Student: The target is the putative autolysin regulatory protein ArpU: MQLLREVDFKQTRCNARDVLKNFRRLERMAGRSLIDIKSPIITDMPKAPKHGNKAEDAIIQMMDIEAERDAILAALMALSLISRQILYYSFCVPDSFSNYRISREVGYSERSIQRMKSEALIEFAEAYKHGRIIAYK

The starting binder is a nanobody: QVQLVESGGGLVRTGGSLRLSCAASGSSSKFPAMKWYRQAPGLQREWIATIDNDGKVEYASSVEGRFTGSRENEETVYLYLNNLEPEDTAVYYCEVLDFDTMKFYWGQGTQVTVSS

Backbone model:
């Protein structure tokens, strides 16, 4: 039996921040919806749901902005409400909220926000795409 | 359950103005951003504006300078449509992200029709 590899928590938090910061860009791109409206889903109304290759090609072809946005949201859903709010306000809004501003929004001290943010980033990394962004020493 | 109601649409001549409203409710009322989209029949959904908690607004380049968004409170936003053109004819939707579900919700939309 092999022991678990040691997690590089600093790098893992860095990776999580990078993914979360990308959310706003993905949101703007999804909102323009050229890719989504032109997607084969509209033209491929479920006439061939059993064509595995065609459905997989459409999904792969649509390795699209909405899928990545939704992956970020799904990982956030695995966290507590407070942790979701802290990460969203810190990284997913146009102008990142200061810890002071977040403390007013969620009702915890700035020091608590910093600690909870650090912990929430690791939890996000664990939930995001089955731990894909976890870094190891 | 999150509910959104858009209103304020109507028929207006080219160069006219309208004010759209969106009221959201049903969650903890924690909607970090409220967004405006539009869609004409047979065309792509188009992002118009995002209004954050502070009322700060990001605009699509297609409407910047003509449309103005504002936020009255955590649950209500407006979109002021100025110098309207026939190409602005669409159903306008409000969209929110709900923190309780991490899902997007939108309403039935409000029709804006701009005649030449």
């Amino acid at each position: 039996m092999q022991l678990l590899r040691e997690v590089d928590f600093k790098q893992t938090r860095c990776n999580a921040r990078d993914v979360l910061k990308n959310f706003r860009r993905l949101e703007r791109m999804a909102g323009r919806s050229l890719i989504d409206i032109k997607s084969p889903i509209i033209t491929d109304m479920p006439k061939a749901p059993k064509h595995g290759n065609k459905a997989e090609d459409a999904i792969i072809q649509m390795m699209d902005i909405e899928a990545e946005r939704d992956a970020i949201l799904a990982a956030l859903m695995a966290l507590s409400l407070i942790s979701r709010q802290i990460l969203y306000y810190s990284f997913c809004v146009p102008d990142s909220f200061s810890n002071y501003r977040i403390s007013r929004e969620v009702g915890y001290s700035e020091r608590s926000i910093q600690r909870m943010k650090s912990e929430a980033l690791i939890e996000f990394a664990e939930a995001y795409k089955h731990g894909r962004i976890i870094a190891y020493k | 359950q999150v509910q959104l109601v858009e209103s304020g649409g109507g028929l207006v001549r080219t160069g006219g103005s309208l004010r759209l409203s969106c009221a959201a409710s049903g969650s903890s009322s924690k909607f970090p951003a409220m967004k405006w989209y539009r869609q004409a029949p047979g065309l792509q959904r188009e992002w118009i504006a995002t209004i954050d908690n502070d009322g700060k607004v990001e605009y699509a380049s297609s409407v910047e300078g003509r449309f103005t968004g504002s936020r009255e409170n955590e649950e209500t936003v407006y979109l002021y449509l100025n110098n309207l053109e026939p190409e602005d004819t669409a159903v306008y939707y409000c969209e929110v992200l709900d923190f309780d579900t991490m899902k997007f919700y939108w309403g039935q939309g409000t029709q804006v029709t701009v005649s030449s």

With each chain numbered sequentially, not by an antibody scheme, what does the site look like?

Tutor: It is mostly helical. The target offers hydrophobic and aromatic side chains such as F23, L73, L76, M77 and Y88, among charged ones such as E27, R28, R69, R84 and R101. A loop adds V93, P94, D95 and F97. The structures here are model-generated, and every binding effect is predicted from them rather than measured. Each candidate is compared with the reference, the best design so far. At first that is the starting nanobody, which has no reliable placement on the target.

Student: How does the binder mutation K56->N, in CDR2, rate for affinity: positive, negative or null?

Tutor: Null, the prediction suggests. A long, positive side chain becomes a short, neutral amide, but neither version docks convincingly, so there are no contacts to compare. K56 stays.

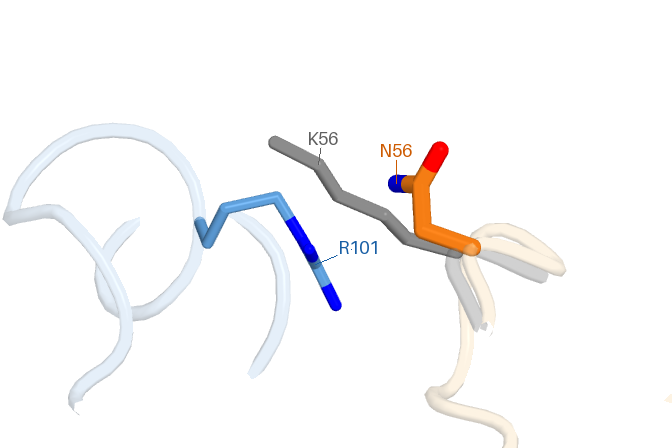
K56->N beside target R101, with the old binder laid onto the new pose, the old side chain gray, the new one orange and target residues blue. The close-ups each come from a single predicted structure, whose polar contacts are dashed; a bond that most other predictions lack is treated as absent in the text.

Student: After D100->N in CDR3, does binding go down?

Tutor: No, it is predicted to stay level. The mutation removes a negative charge while keeping nearly the same shape. The pose remains uncertain, and the reference is unchanged.

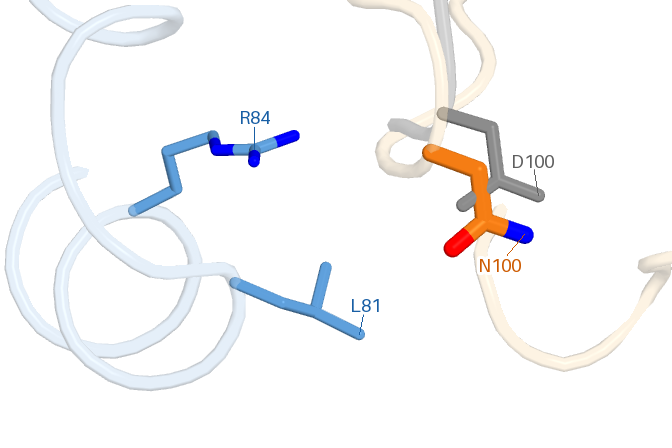
D100->N with target L81 and R84.

Student: Is L97->G, also in CDR3, enhancing, neutral or detrimental?

Tutor: Detrimental to predicted affinity, so L97 stays. Glycine gives up a hydrophobic side chain and loosens the backbone. Either could matter, but without a trustworthy pose that is only inference.

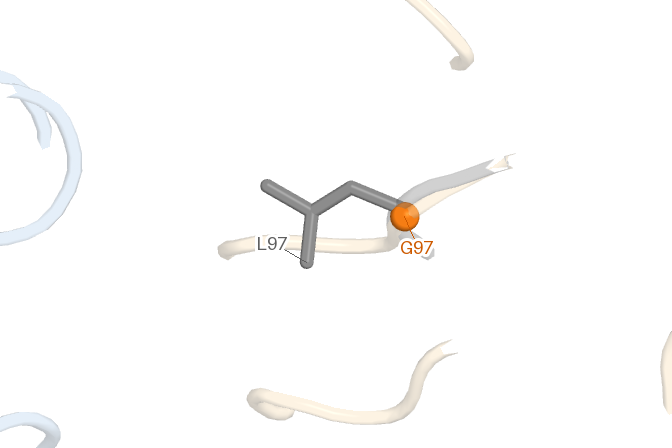
L97->G, with the old binder laid onto the new pose and no target residue near enough to draw.

Student: Assume D54->E is introduced in CDR2. Is binding predicted to drop?

Tutor: No, it's predicted to hold steady. Glutamate carries the same charge one carbon farther out. The binder still finds no settled position, and D54 remains.

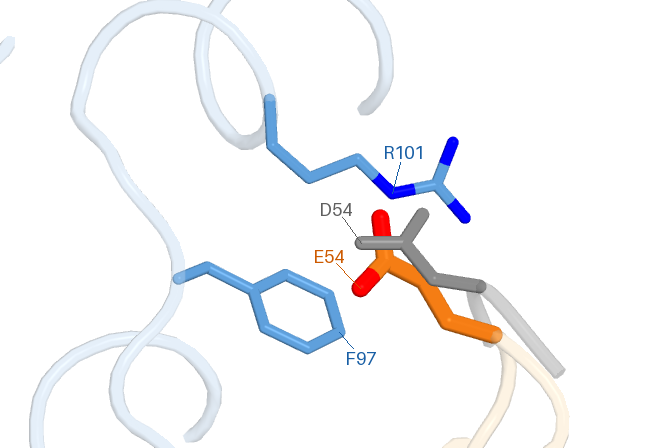
D54->E with target F97 and R101.

Student: Rate a candidate combining P32->E in CDR1 with M102->E in CDR3.

Tutor: Most likely negative for modelled affinity, and both are dropped. Two nonpolar residues become acids, which are costly to bury. With no dependable pose, I can't say which one matters.

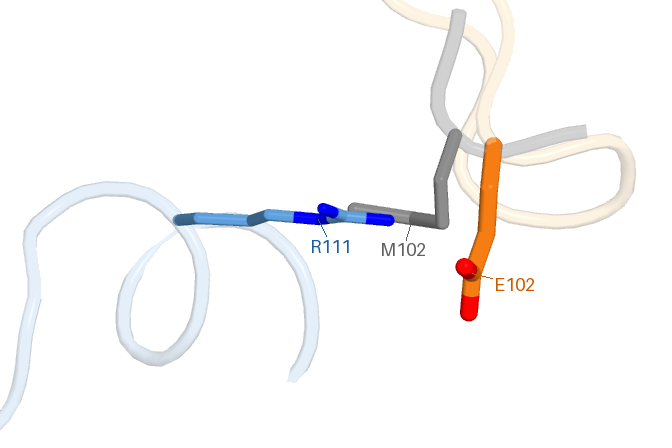
M102->E and target R111, with the old binder laid onto the new pose.

Student: Does binding go down after F99->Y and D100->E together in CDR3?

Tutor: Yes, computed binding goes down, and the reference stands. One mutation adds a hydroxyl to a ring and the other lengthens an acid. Docking is uncertain before and after, so contacts offer no explanation.

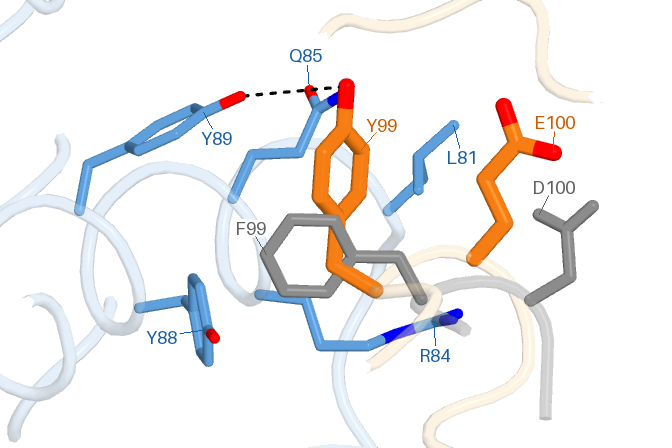
F99->Y and D100->E with target L81, R84, Q85, Y88 and Y89.

Student: Classify D54->N combined with L97->I.

Tutor: Predicted to be detrimental, so neither is kept. The binder loses a charge at 54, and the branch at 97 moves closer to the backbone. These look conservative, but the unresolved pose leaves the cause of the loss open.

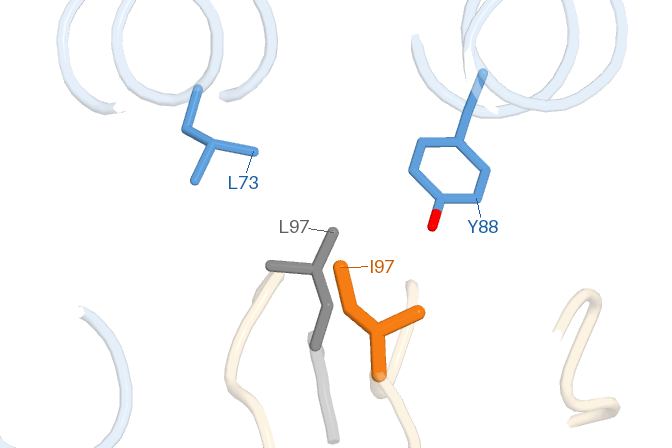
L97->I with target L73 and Y88.

Student: Suppose M102->W is introduced. Is binding predicted to drop?

Tutor: Yes, predicted to drop, and M102 stays. A rigid, bulky indole may fit less easily than flexible methionine, though there is no firm pose to confirm that.

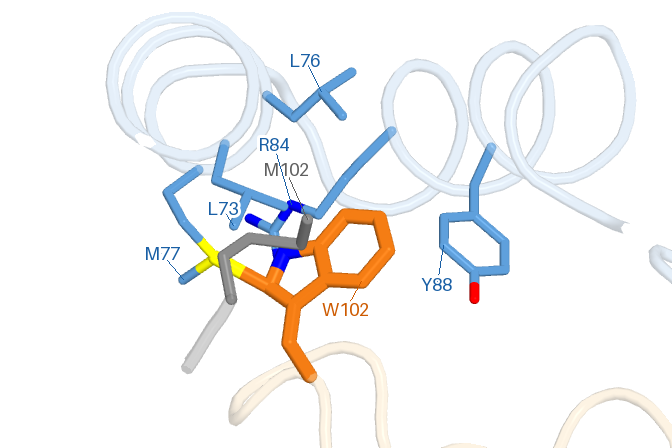
M102->W with target L73, L76, M77, R84 and Y88.

Student: How does D100->E paired with F104->Y rate, both in CDR3?

Tutor: Most likely positive for predicted affinity, and the binder now has a well-defined pose. Its Y104 lies against target E27, R69 and L73 and hydrogen-bonds to E27, while its E100 only grazes target M77, L81 and R84. Tyrosine keeps the ring and adds a hydroxyl, which suits a spot where nonpolar surface meets an acid. That is a tempting explanation, but neither mutation appears alone. Both enter the new reference.

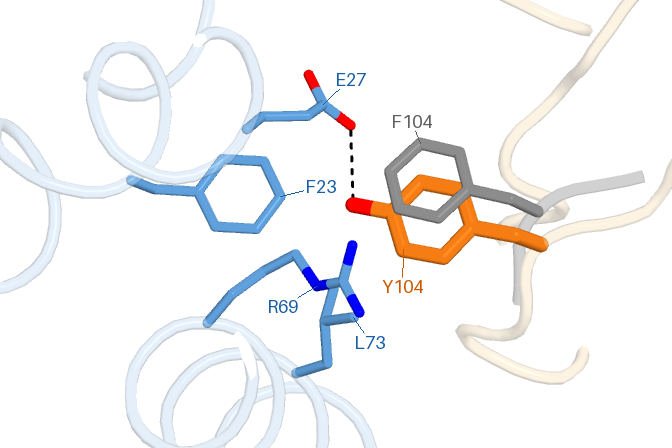
F104->Y with target F23, E27, R69 and L73.

Student: After E58->H in CDR2, does binding weaken?

Tutor: No, it is expected to stay level. Binder E58 forms salt bridges with target R24 and R28, whereas histidine rests against target P94. The new packing may offset the lost charge pairs. With no gain, E58 stays.

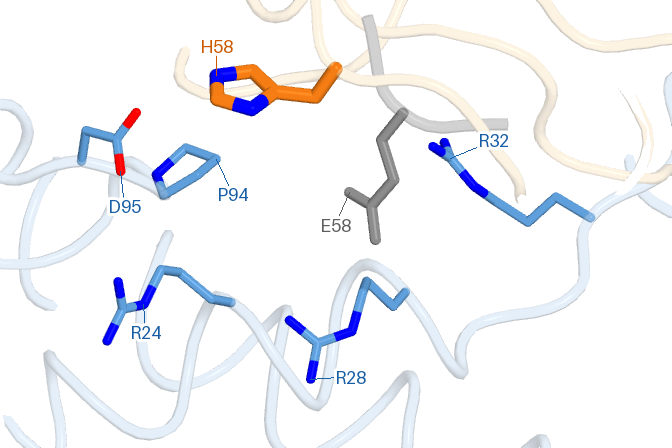
E58->H with target R24, R28, R32, P94 and D95.

Student: And E58->Q: enhancing, neutral or detrimental?

Tutor: Detrimental, by prediction, and it is discarded. Glutamine has glutamate's shape but cannot form those salt bridges, and the pose becomes uncertain. Since histidine is tolerated, the charge can't be essential. Perhaps glutamine loses the bridges without supplying a substitute.

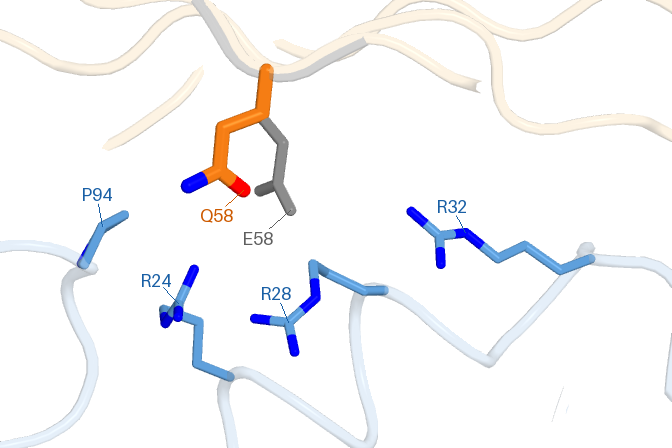
E58->Q laid onto the earlier design's pose, with target R24, R28, R32 and P94.

Student: Assume N53->H in CDR2 and L97->F in CDR3 arrive together. Is binding predicted to drop?

Tutor: Yes, it's predicted to fall. In the reference, binder N53 sits against target F97, and binder L97 against target L73. With rings at both positions, the candidate no longer docks reliably. Crowding is plausible, but either mutation could be responsible, and neither is carried forward.

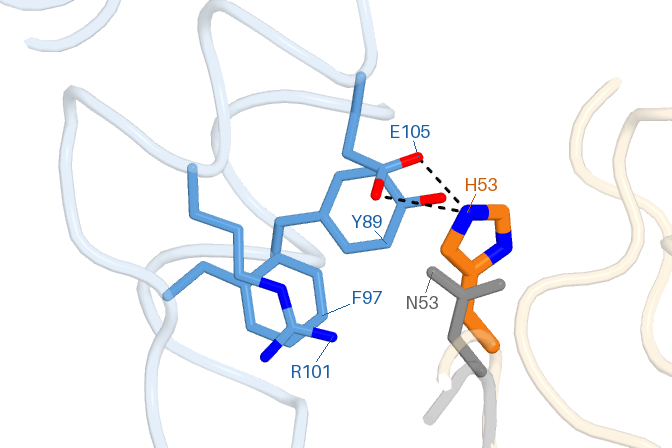
N53->H with target Y89, F97, R101 and E105.

Student: Rate F99->V for affinity.

Tutor: Positive, according to the prediction, and it joins the reference. Binder F99 has a backbone hydrogen bond to target R84 and touches Q85 and Y88. Valine keeps all of that and also nestles against R84. Nearby, binder E100 gains a backbone hydrogen bond to target R84, and binder L97 reaches target F23. The smaller side chain seems to let CDR3 settle more closely onto the helices.

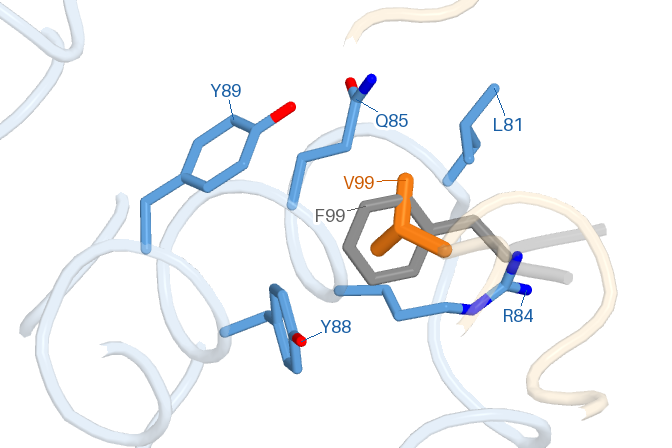
F99->V with target L81, R84, Q85, Y88 and Y89.

Student: Does binding go down after N53->S?

Tutor: No, computed binding goes up, making this the reference. Binder N53 by now only brushes target F97, R101 and E105, while serine hydrogen-bonds to R101. Its short hydroxyl side chain may be better placed to meet the arginine. The interface also shifts: binder A33 meets target P94, framework Q44 meets target L34, and framework W47 forms a backbone-to-backbone hydrogen bond with target G31. Binder T50 and K56 lose their packing with target P94 and D95, respectively, so the benefit may reflect a broader reseating.

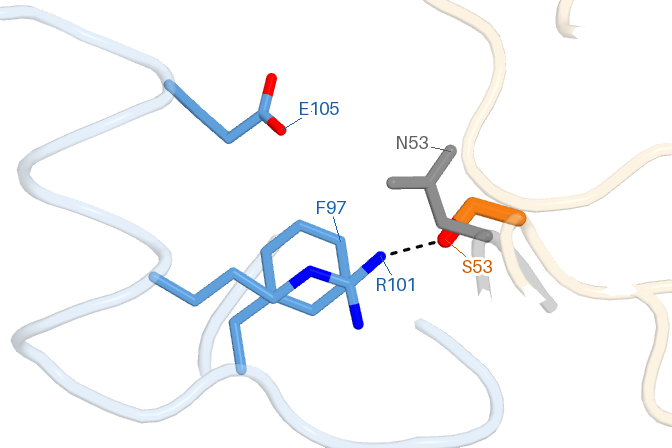
N53->S with target F97, R101 and E105.

Student: Classify the effect of Y104->D.

Tutor: Detrimental to modelled affinity, so Y104 stays. Aspartate gains a salt bridge with target R69, but gives up the hydrogen bond to target E27 and the ring's packing against E27, R69 and L73. Elsewhere, binder K35 ends up near the like-charged target R69, and binder W47 and L97 lose packing with target G31 and F23. New contacts from binder Q44 and T50 to target M62 and P94 don't make up for this. The ring appears to be worth more here than a charge pair.

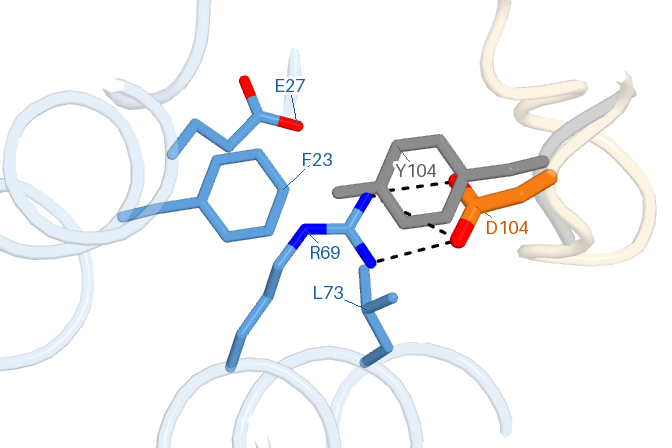
Y104->D with target F23, E27, R69 and L73.

Student: If D54->K is introduced, is binding predicted to drop?

Tutor: No, it's predicted to stay level. Binder D54 has mixed surroundings, with a salt bridge to target R101 but a like charge nearby in target D95. Lysine removes both and only skims D95, while binder W47 loses its packing against target G31. The lost attraction and the relieved repulsion may roughly cancel. The reference keeps D54.

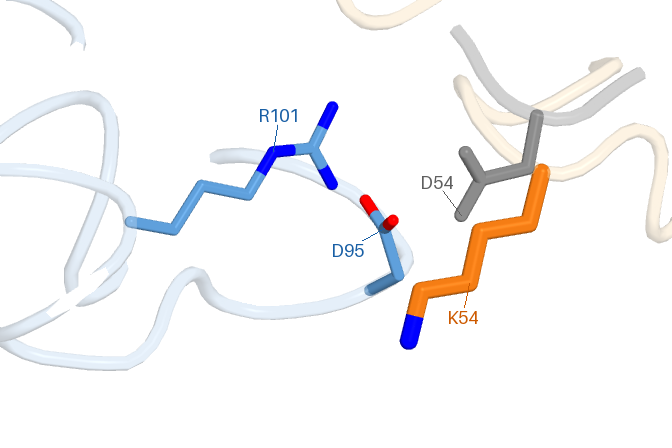
D54->K with target D95 and R101.

Student: How do S28->T and A33->Y rate together, in CDR1?

Tutor: Most likely positive for predicted affinity, and both are kept. Binder position 28 has no lasting target contact either way. Binder A33 touches only target P94, whereas tyrosine spreads across target E27, Y88, V93 and P94 and hydrogen-bonds to E27. In exchange, binder K35 and W47 lose packing with target E27 and R28, and binder E58 loses its bridge to target R24. The contacts suggest that the ring fills unused space, though the pairing prevents crediting it alone.

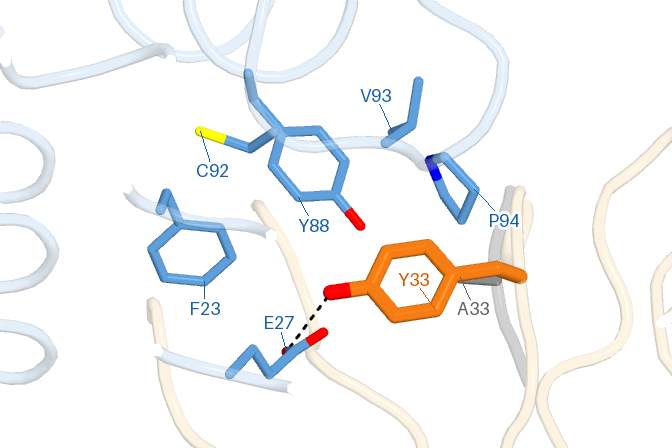
A33->Y with target F23, E27, Y88, C92, V93 and P94.

Student: Which design comes out best overall?

Tutor: That candidate, which is predicted to bind far better than the start. It carries S28->T, A33->Y, N53->S, F99->V, D100->E and F104->Y.

Its sequence is: QVQLVESGGGLVRTGGSLRLSCAASGSTSKFPYMKWYRQAPGLQREWIATIDSDGKVEYASSVEGRFTGSRENEETVYLYLNNLEPEDTAVYYCEVLDVETMKYYWGQGTQVTVSS

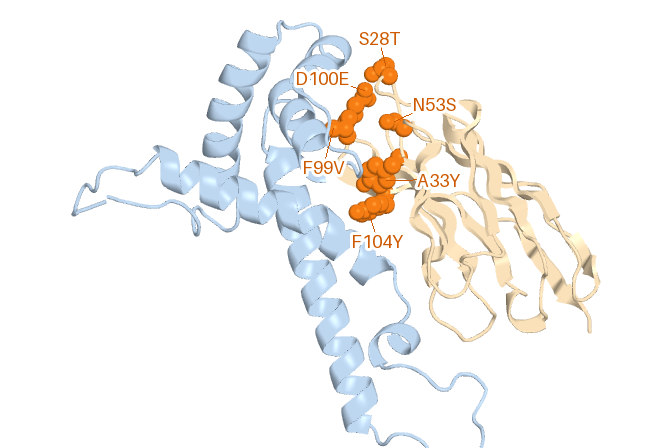
The whole final complex, with the target pale blue, the binder pale orange and side chains that differ from the start as orange spheres.

Student: So what does this target want from a binder?

Tutor: The predictions favor a CDR3 with aliphatic side chains against the helices. Binder L97 covers target F23, L73 and Y88, a compact V99 meets target R84, Q85 and Y88, and flexible M102 lies across target L73, L76 and M77. Backbone hydrogen bonds tie binder 99 and 100 to target R84, and binder 97 to target Y88.

They also favor tyrosines at binder 33 and 104, each combining ring packing with a hydrogen bond to target E27, which also pairs with binder K35. Binder P32 adds nonpolar contact with target Y88, Y89, V93 and F97, and framework residues hold target G31 and L34. In CDR2, a small hydrogen-bonding residue at 53 suits target R101, and glutamate at 58 pairs with target R28, although histidine does about as well. Binder 54 tolerates either charge.

The predictions disfavor glycine at binder 97, tryptophan at 102, glutamine at 58, and trading the ring at 104 for aspartate, even when that brings a salt bridge.